Substitutions in a minibinder against a PcfJ-like protein

Target, a PcfJ-like protein from Bacteroidia: MQAQRDKEAEAQRRQKAIENEERFQALKAPFFGIAFTDGTIEVRVLESVAEYMEEGKALHHCVFTNEYYLKEQSLILSASIEGKRIETIEVSLETIKVIQCRGLQNKNTEYHDRIIDLVNANQQVFRDRMKAIA

Starting minibinder: NLEPTPEEEARARRPARAWYRLVREADDPRPIAEQVLRLFRRREAEAEGPAAVRFFRRLRELSEEELAGV

Predicted starting complex, target first:
Amino acid sequence: MQAQRDKEAEAQRRQKAIENEERFQALKAPFFGIAFTDGTIEVRVLESVAEYMEEGKALHHCVFTNEYYLKEQSLILSASIEGKRIETIEVSLETIKVIQCRGLQNKNTEYHDRIIDLVNANQQVFRDRMKAIA
Amino acid sequence: NLEPTPEEEARARRPARAWYRLVREADDPRPIAEQVLRLFRRREAEAEGPAAVRFFRRLRELSEEELAGV
């Protein structure tokens, strides 16, 4: 019973992701391609609603289910080390500041402060993309 | 100029792969894969400017490759 409900819920989540991709891209495509690193940690902008689903599944948090891909005033980034997701970042597009940064099950990793520092060191790329929109 | 740079190629490849990993998890992936391809074809047709055209064209092409593997 539970396995069948989980399967149906996943199917509904996939359909929802497909239906929202066009609006997501309209809102966030100007920021696609943003990525930066400190040599160990890579941070990049999520570029599809499918990636939001993968991020939430891998880290067991609600970035997809709470529809962060539709929040007009924030942007979701993913931090990884050697291809393994470690924390998800929400950046305000109003202030270009980190709103939250969470790892597995919404807990911080040992990399938490480094990730925030890395994002804060690269604020200009977000401002430049904001100017290109205006 | 419709040829993507290697960076543009990588940028399109990432979301295409993410979508089709997700699609392959479905019990019946083919109709869903076709729905995703139709979405990207529409986005390509609506794209404005050379960079957007190159991105969505490549996204569509990669999606066609992924669909062939479904």

Every structure and binding outcome described here comes from computation, not experiment.

Trial 1. L22F is predicted to improve binding greatly. In the binder's first helix, Leu22 rests against target Arg14, Ala50 and Met53. Phe22 stays against Met53 and reaches target Glu54, with which it also forms a backbone hydrogen bond. The larger ring may cover the nonpolar surface around Met53 better, although the whole binder shifts and the gain need not be local. This variant becomes the running best.

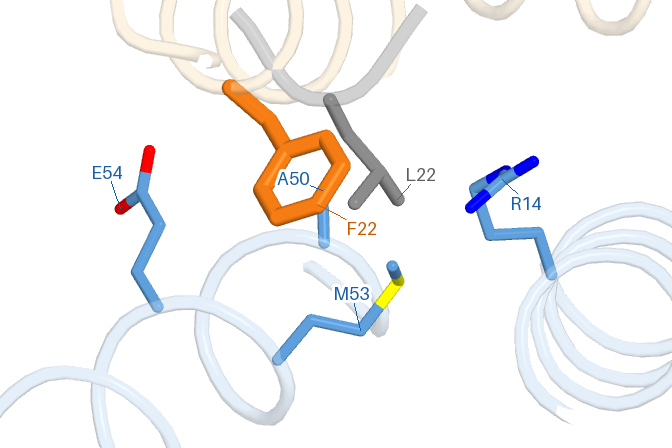
L22F, with the old side chain in gray, the new one in orange, and target Arg14, Ala50, Met53 and Glu54 in blue. In every panel, a dashed line is a polar contact in that particular model; a bond that most other predictions lack is treated as absent in the text.

Trial 2. For this binder, W19V/R43H severely hinders predicted binding. In the running best, binder Trp19 lies against target Ala17, Ile18, Ala50 and Met53 and hydrogen-bonds to Glu21, while Arg43, in the binder's second helix, contacts target Glu19. The variant cannot be placed reliably and is dropped. Valine is probably too small to replace the indole, but either substitution could be responsible.

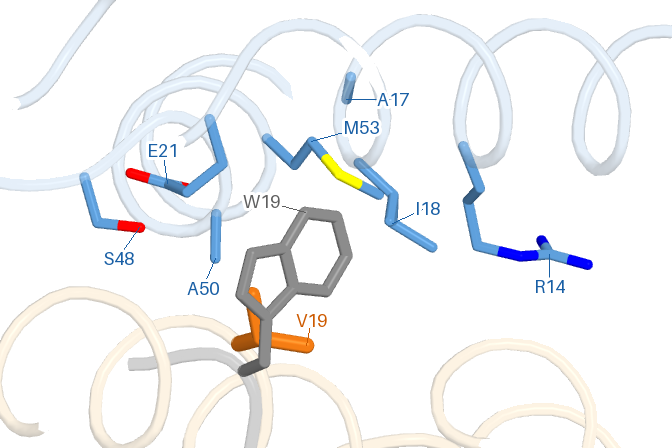
W19V overlaid on the earlier pose, among target residues including Ala17, Ile18, Glu21, Ala50 and Met53.

Trial 3. Under R14M, the computed affinity of this binder moves sharply downward. Binder Arg14, in the first helix, touches target Phe32 and forms a salt bridge with target Glu47. Methionine keeps much of the length but none of the charge, which may matter beside this acidic patch. No dependable complex emerges, and arginine is retained.

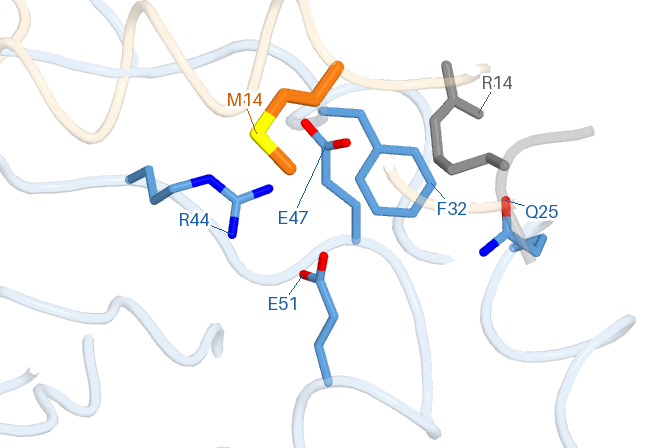
R14M overlaid on the earlier pose, near target Phe32, Arg44, Glu47 and Glu51.

Trial 4. On this prediction, E46R would make binding much stronger. Glu46, in the binder's second helix, has no lasting partner, whereas Arg46 forms a salt bridge with target Glu22. The charge reversal plausibly suits this acidic surface. The binder also repositions, with its Arg14 leaving target Phe32 and Glu47 for Arg44, so the new bridge may be only part of the cause. E46R is carried forward.

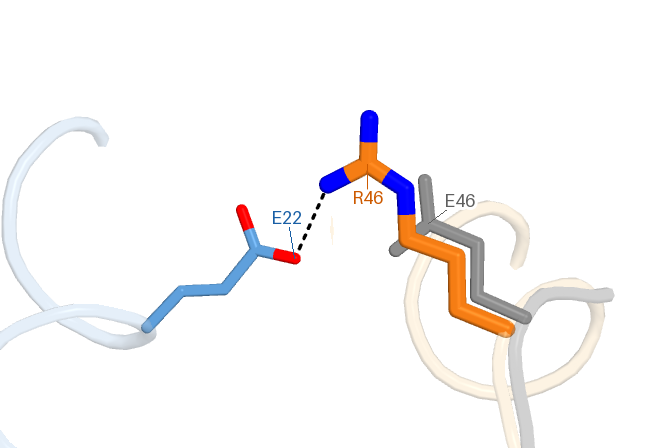
E46R and target Glu22, with the old binder overlaid on the new pose.

Trial 5. Q35E/F40R is predicted to weaken binding greatly. Both positions lie in the binder's second helix, where Gln35 hydrogen-bonds to target Gln15 and touches target Ile18, and Phe40 has no persistent target contact. The pair introduces charge at two neutral sites and leaves the bound arrangement uncertain. Their effects cannot be separated here, and neither is kept.

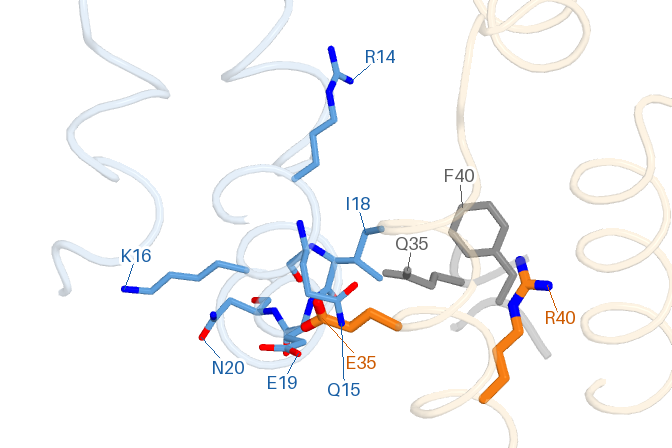
Q35E/F40R overlaid on the earlier pose, with target residues including Gln15, Ile18 and Glu19.

Trial 6. For this binder, G69R strongly hinders modelled binding. Gly69 sits in the binder's C-terminal loop without a regular target partner, yet the variant has no reliable placement. The contacts do not explain this result, and glycine stays.

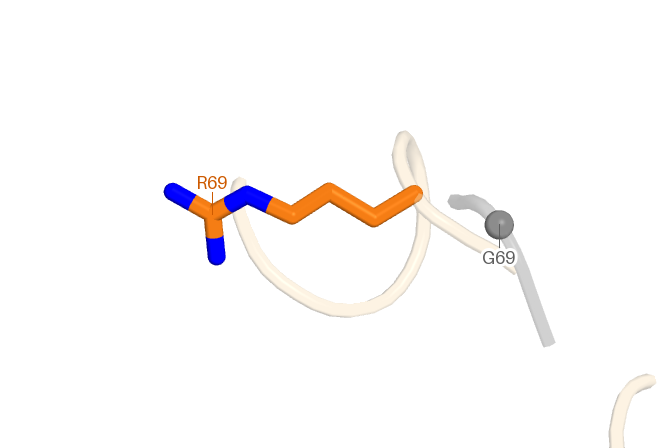
G69R, with no target residue near enough to draw.

Trial 7. Under P6E/R43V, predicted affinity moves downward. Binder position 6, early in the first helix, is off the interface before and after. Binder Arg43 forms a salt bridge with target Glu21, touches Glu22 and hydrogen-bonds to Gln25, while Val43 retains only the Glu22 contact. Lost polar contacts or valine's modest helix propensity may contribute, but P6E cannot be excluded. The pair is discarded.

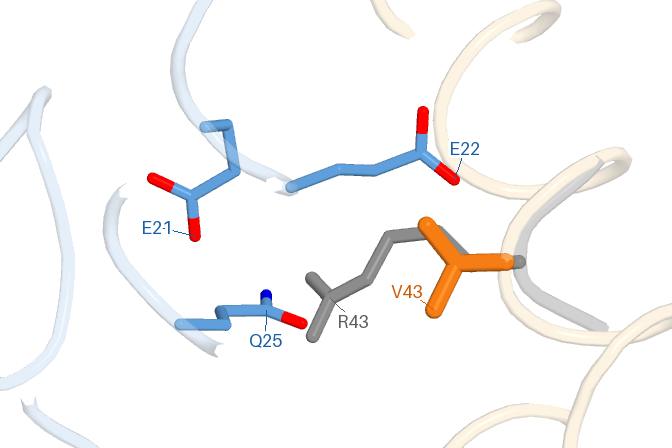
R43V beside target Glu21, Glu22 and Gln25.

Trial 8. On this prediction, S63L would make binding essentially no different. Neither serine nor leucine at this site in the binder's third helix engages the target, which probably accounts for the tolerance. Binder Trp19 loses contact with target Val49 at no evident cost. The running best is unchanged.

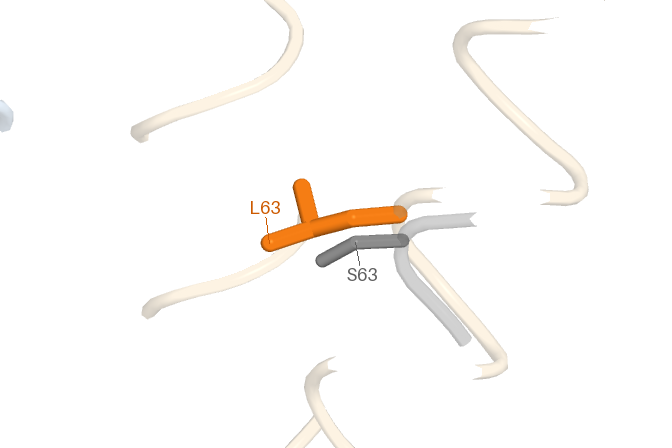
S63L, with no target residue within drawing distance.

Trial 9. F22W/Q35L is expected to weaken binding greatly. Binder Phe22 now nestles among target Arg14, Ala17, Ile18, Ala50 and Met53. Tryptophan may be too bulky for that space, and leucine cannot reproduce the side-chain hydrogen bonding of binder Gln35 to target Gln15. The variant gives no trustworthy complex in which to distinguish these possibilities and is set aside.

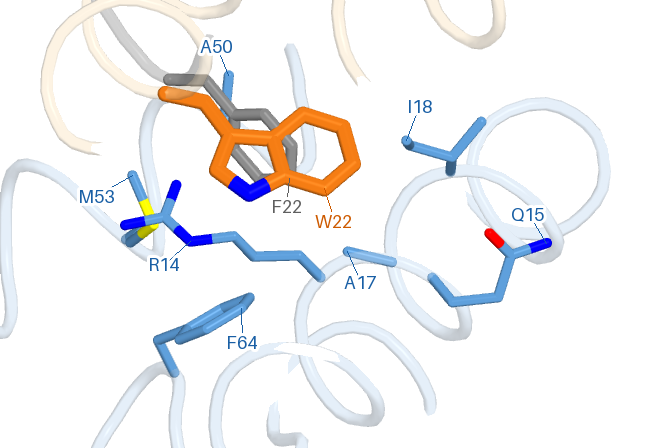
F22W overlaid on the earlier pose, among target residues including Arg14, Ile18, Ala50, Met53 and Phe64.

Trial 10. For this binder, W19V/D27W severely hinders computed binding. Binder Trp19 spans target Ile18, Glu21, Ser48, Val49 and Ala50, and Asp27, in the loop after the binder's first helix, touches target Lys7. The variant finds no well-defined position and is rejected. A second loss involving W19V suggests that the indole matters, although it is again changed alongside another residue.

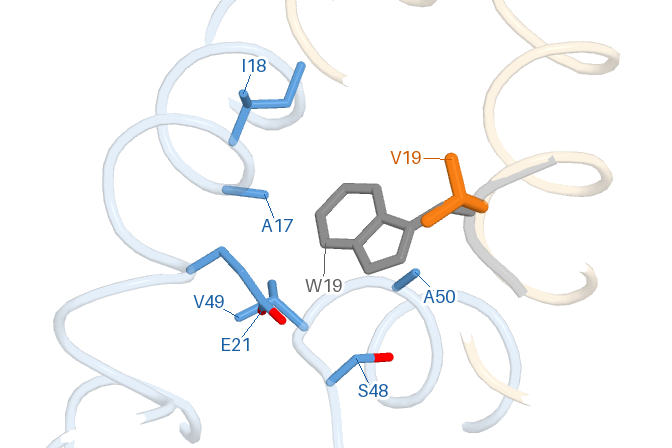
W19V overlaid on the earlier pose, near target Ile18, Glu21, Ser48, Val49 and Ala50.

Trial 11. Under F40R, modelled affinity falls steeply. Binder Phe40 makes no consistent target contact, but replacing it is enough to leave the complex unresolved, so trial 5 says little about Q35E. The ring may support packing between the binder's own helices, a role poorly suited to a charged side chain. Phe40 is retained.

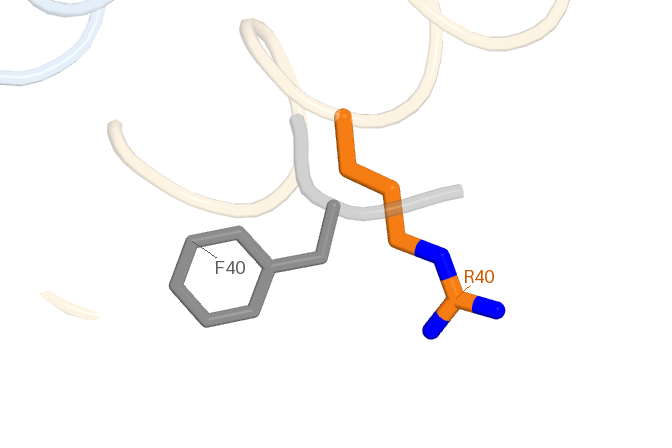
F40R overlaid on the earlier pose, with no target residue close enough to show.

Trial 12. On this prediction, I32M would make binding much weaker. Ile32, in the binder's second helix, only grazes target Arg14 and Ile18, while Met32 settles against both. Nearby contacts rearrange: binder Trp19 trades target Ser48 for Ala17, binder Phe22 loses Ala17, and binder Glu25 loses a backbone hydrogen bond to target Arg14. These disturbances may outweigh the added packing and a new salt bridge from binder Asp27 to target Lys7. The variant is not adopted.

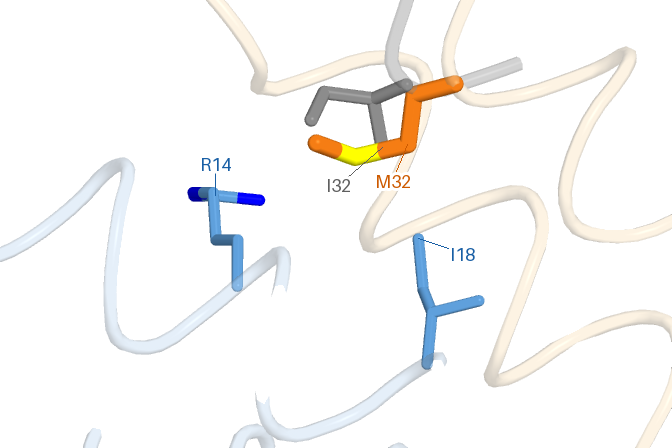
I32M beside target Arg14 and Ile18.

Trial 13. R43P is predicted to weaken binding greatly. It removes the binder side chain that meets target Glu21, Glu22 and Gln25, and no credible bound arrangement remains. Proline lacks a backbone amide hydrogen and probably distorts the second helix as well. The running best stands.

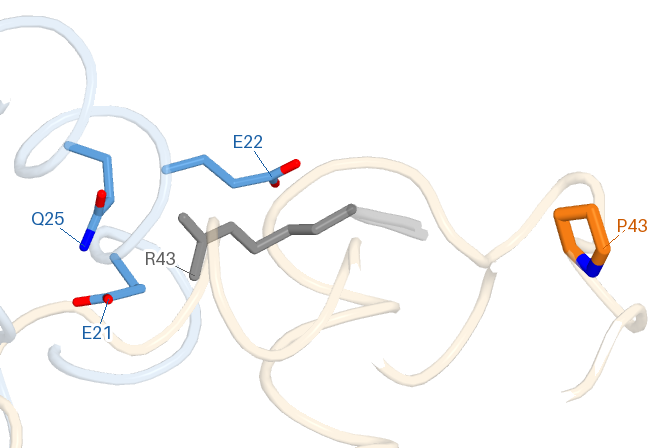
R43P overlaid on the earlier pose, with target Glu21, Glu22 and Gln25.

Trial 14. For this binder, P15I/S63L helps predicted binding. Pro15, in the binder's first helix, has no stable target contact, whereas Ile15 leans against target Glu47. Binder Arg11 and Arg14 gain salt bridges to target Glu47 and Glu51, respectively, and binder Trp19 gains a hydrogen bond to target Ser48. Because S63L remains off the interface and is neutral alone, P15I is the likely cause, perhaps through added packing and a more regular helix. Both substitutions enter the running best.

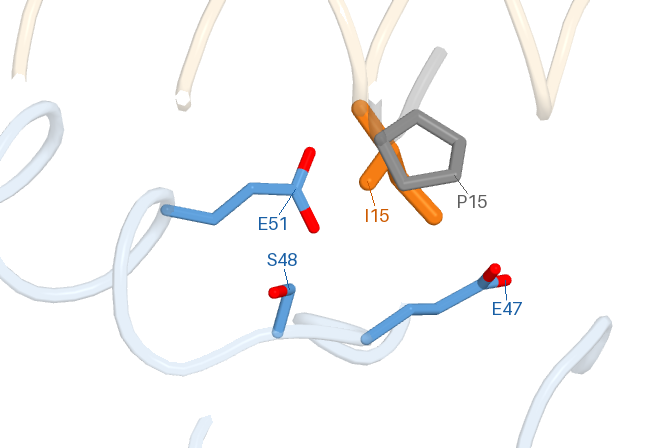
P15I beside target Glu47, Ser48 and Glu51.

Trial 15. Under A18T/Q35S, computed affinity moves downward. Ala18, in the binder's first helix, fits against target Ala50, Glu51 and Glu54. Thr18 gives up Ala50 and hydrogen-bonds to target Ser48, while binder Trp19 loses its hydrogen bond to Ser48 and binder Arg14 its bridge to Glu51. Binder Ser35 keeps the contacts with target Gln15 and Ile18. Crowding by the branched threonine is a plausible cause, though it is not tested alone. Neither substitution is kept.

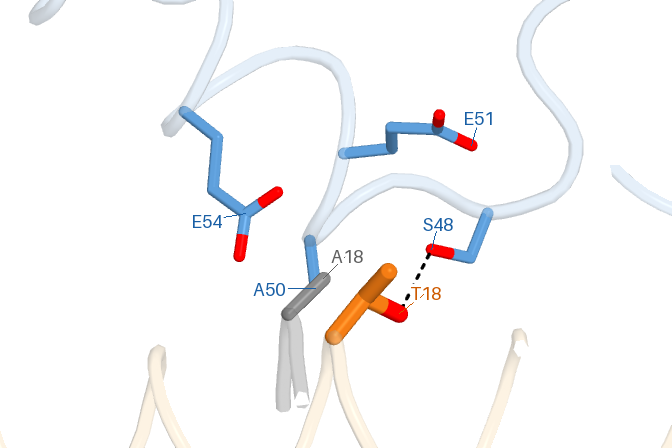
A18T among target Ser48, Ala50, Glu51 and Glu54.

Trial 16. On this prediction, R42N/R46A would leave binding about the same. Both arginines of the binder's second helix form salt bridges with target Glu22, and neither replacement maintains a target contact. These bridges thus appear dispensable at this stage. The gain in trial 4 may owe more to removing a repelling glutamate or to repositioning the binder. The running best keeps both arginines.

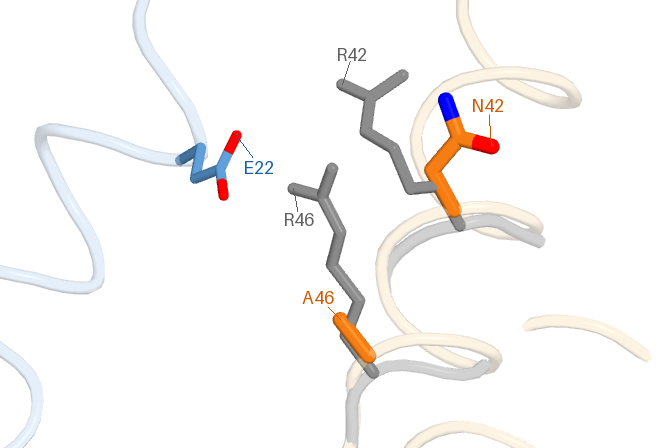
R42N/R46A with target Glu22.

Trial 17. I32M/R43I is predicted to improve binding. Binder Met32 reaches target Arg14 in addition to Ile18, while binder Ile43 stays against target Glu22 but loses the arginine's hydrogen bond to Gln25. Binder Phe22 also gains contact with target Phe64. More extensive nonpolar packing may explain the gain. Since I32M alone is strongly unfavorable in trial 12, the difference could reflect R43I, the intervening P15I/S63L, or both. The pair is carried forward.

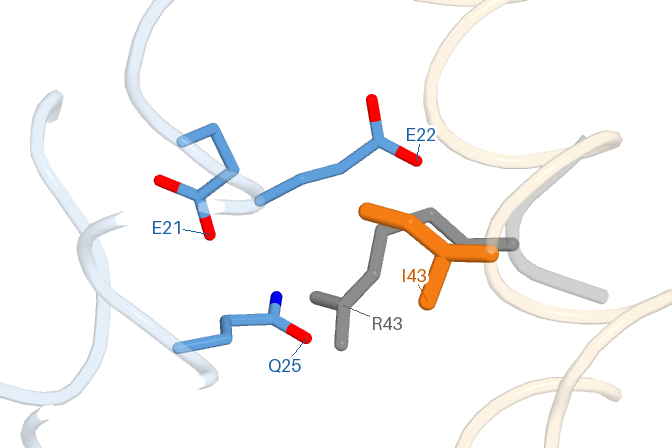
R43I beside target Glu21, Glu22 and Gln25.

Trial 18. For this binder, R11Y strongly hinders predicted binding. Arg11, in the binder's first helix, touches target Gly33 and forms a salt bridge with Glu47. Tyr11 lies against target Phe32 and Gly33 but no longer engages Glu47, and binder Trp19 loses target Val49. Aromatic contact seems a poor exchange for the charge pair, and Arg11 is retained.

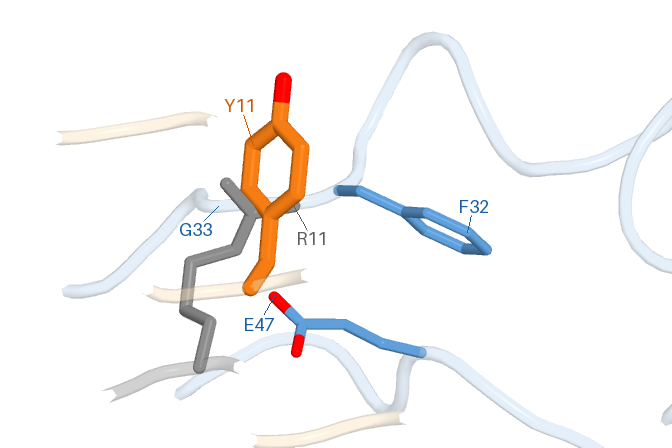
R11Y beside target Phe32, Gly33 and Glu47.

The best design overall comes from trial 17, carries P15I/L22F/I32M/R43I/E46R/S63L, and is predicted to bind far better than the starting minibinder.

Final sequence: NLEPTPEEEARARRIARAWYRFVREADDPRPMAEQVLRLFRRIEARAEGPAAVRFFRRLRELLEEELAGV

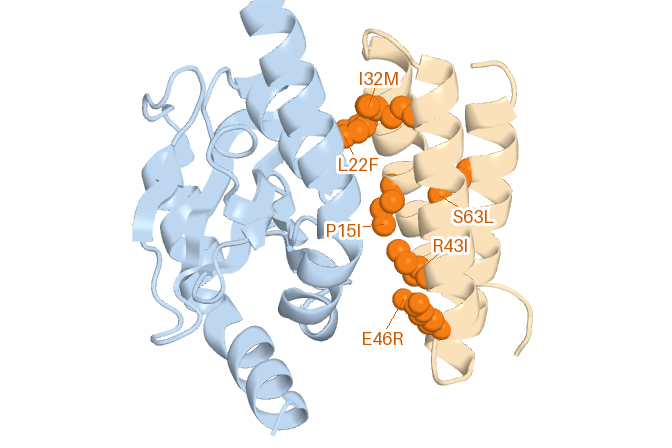
The final complex, with the target in pale blue, the binder in pale orange, and side chains that differ from the start as orange spheres.

Against this target, the predictions favor a nonpolar center with complementary charges around it. Binder Trp19 and Phe22 supply aromatic rings to the surface around target Ile18, Ala50 and Met53, flanked by a small residue at binder position 18 and isoleucine at 15. From the binder's second helix, Met32, Gln35 and Val36 also cover target Ile18, although methionine is favored only in the later design that includes Ile15 and Ile43. At the edge, arginines are preferred at binder positions 11 and 14, facing target Glu47 and Glu51. Binder Arg21, Glu25 and Asp27 pair with target Glu54, Lys57 and Lys7, respectively, but their individual contributions are untested. Near target Glu22, binder positions 42 and 46 accept either arginines or the smaller neutral pair tried.

The predictions argue against glutamate at binder position 46, proline at 43, and uncharged replacements at 11 or 14. They also disfavor arginine in place of binder Phe40 or Gly69, even where these have no lasting target contact. With less certainty, because each change comes only in a pair, they discourage shrinking binder Trp19 or enlarging Ala18 or Phe22.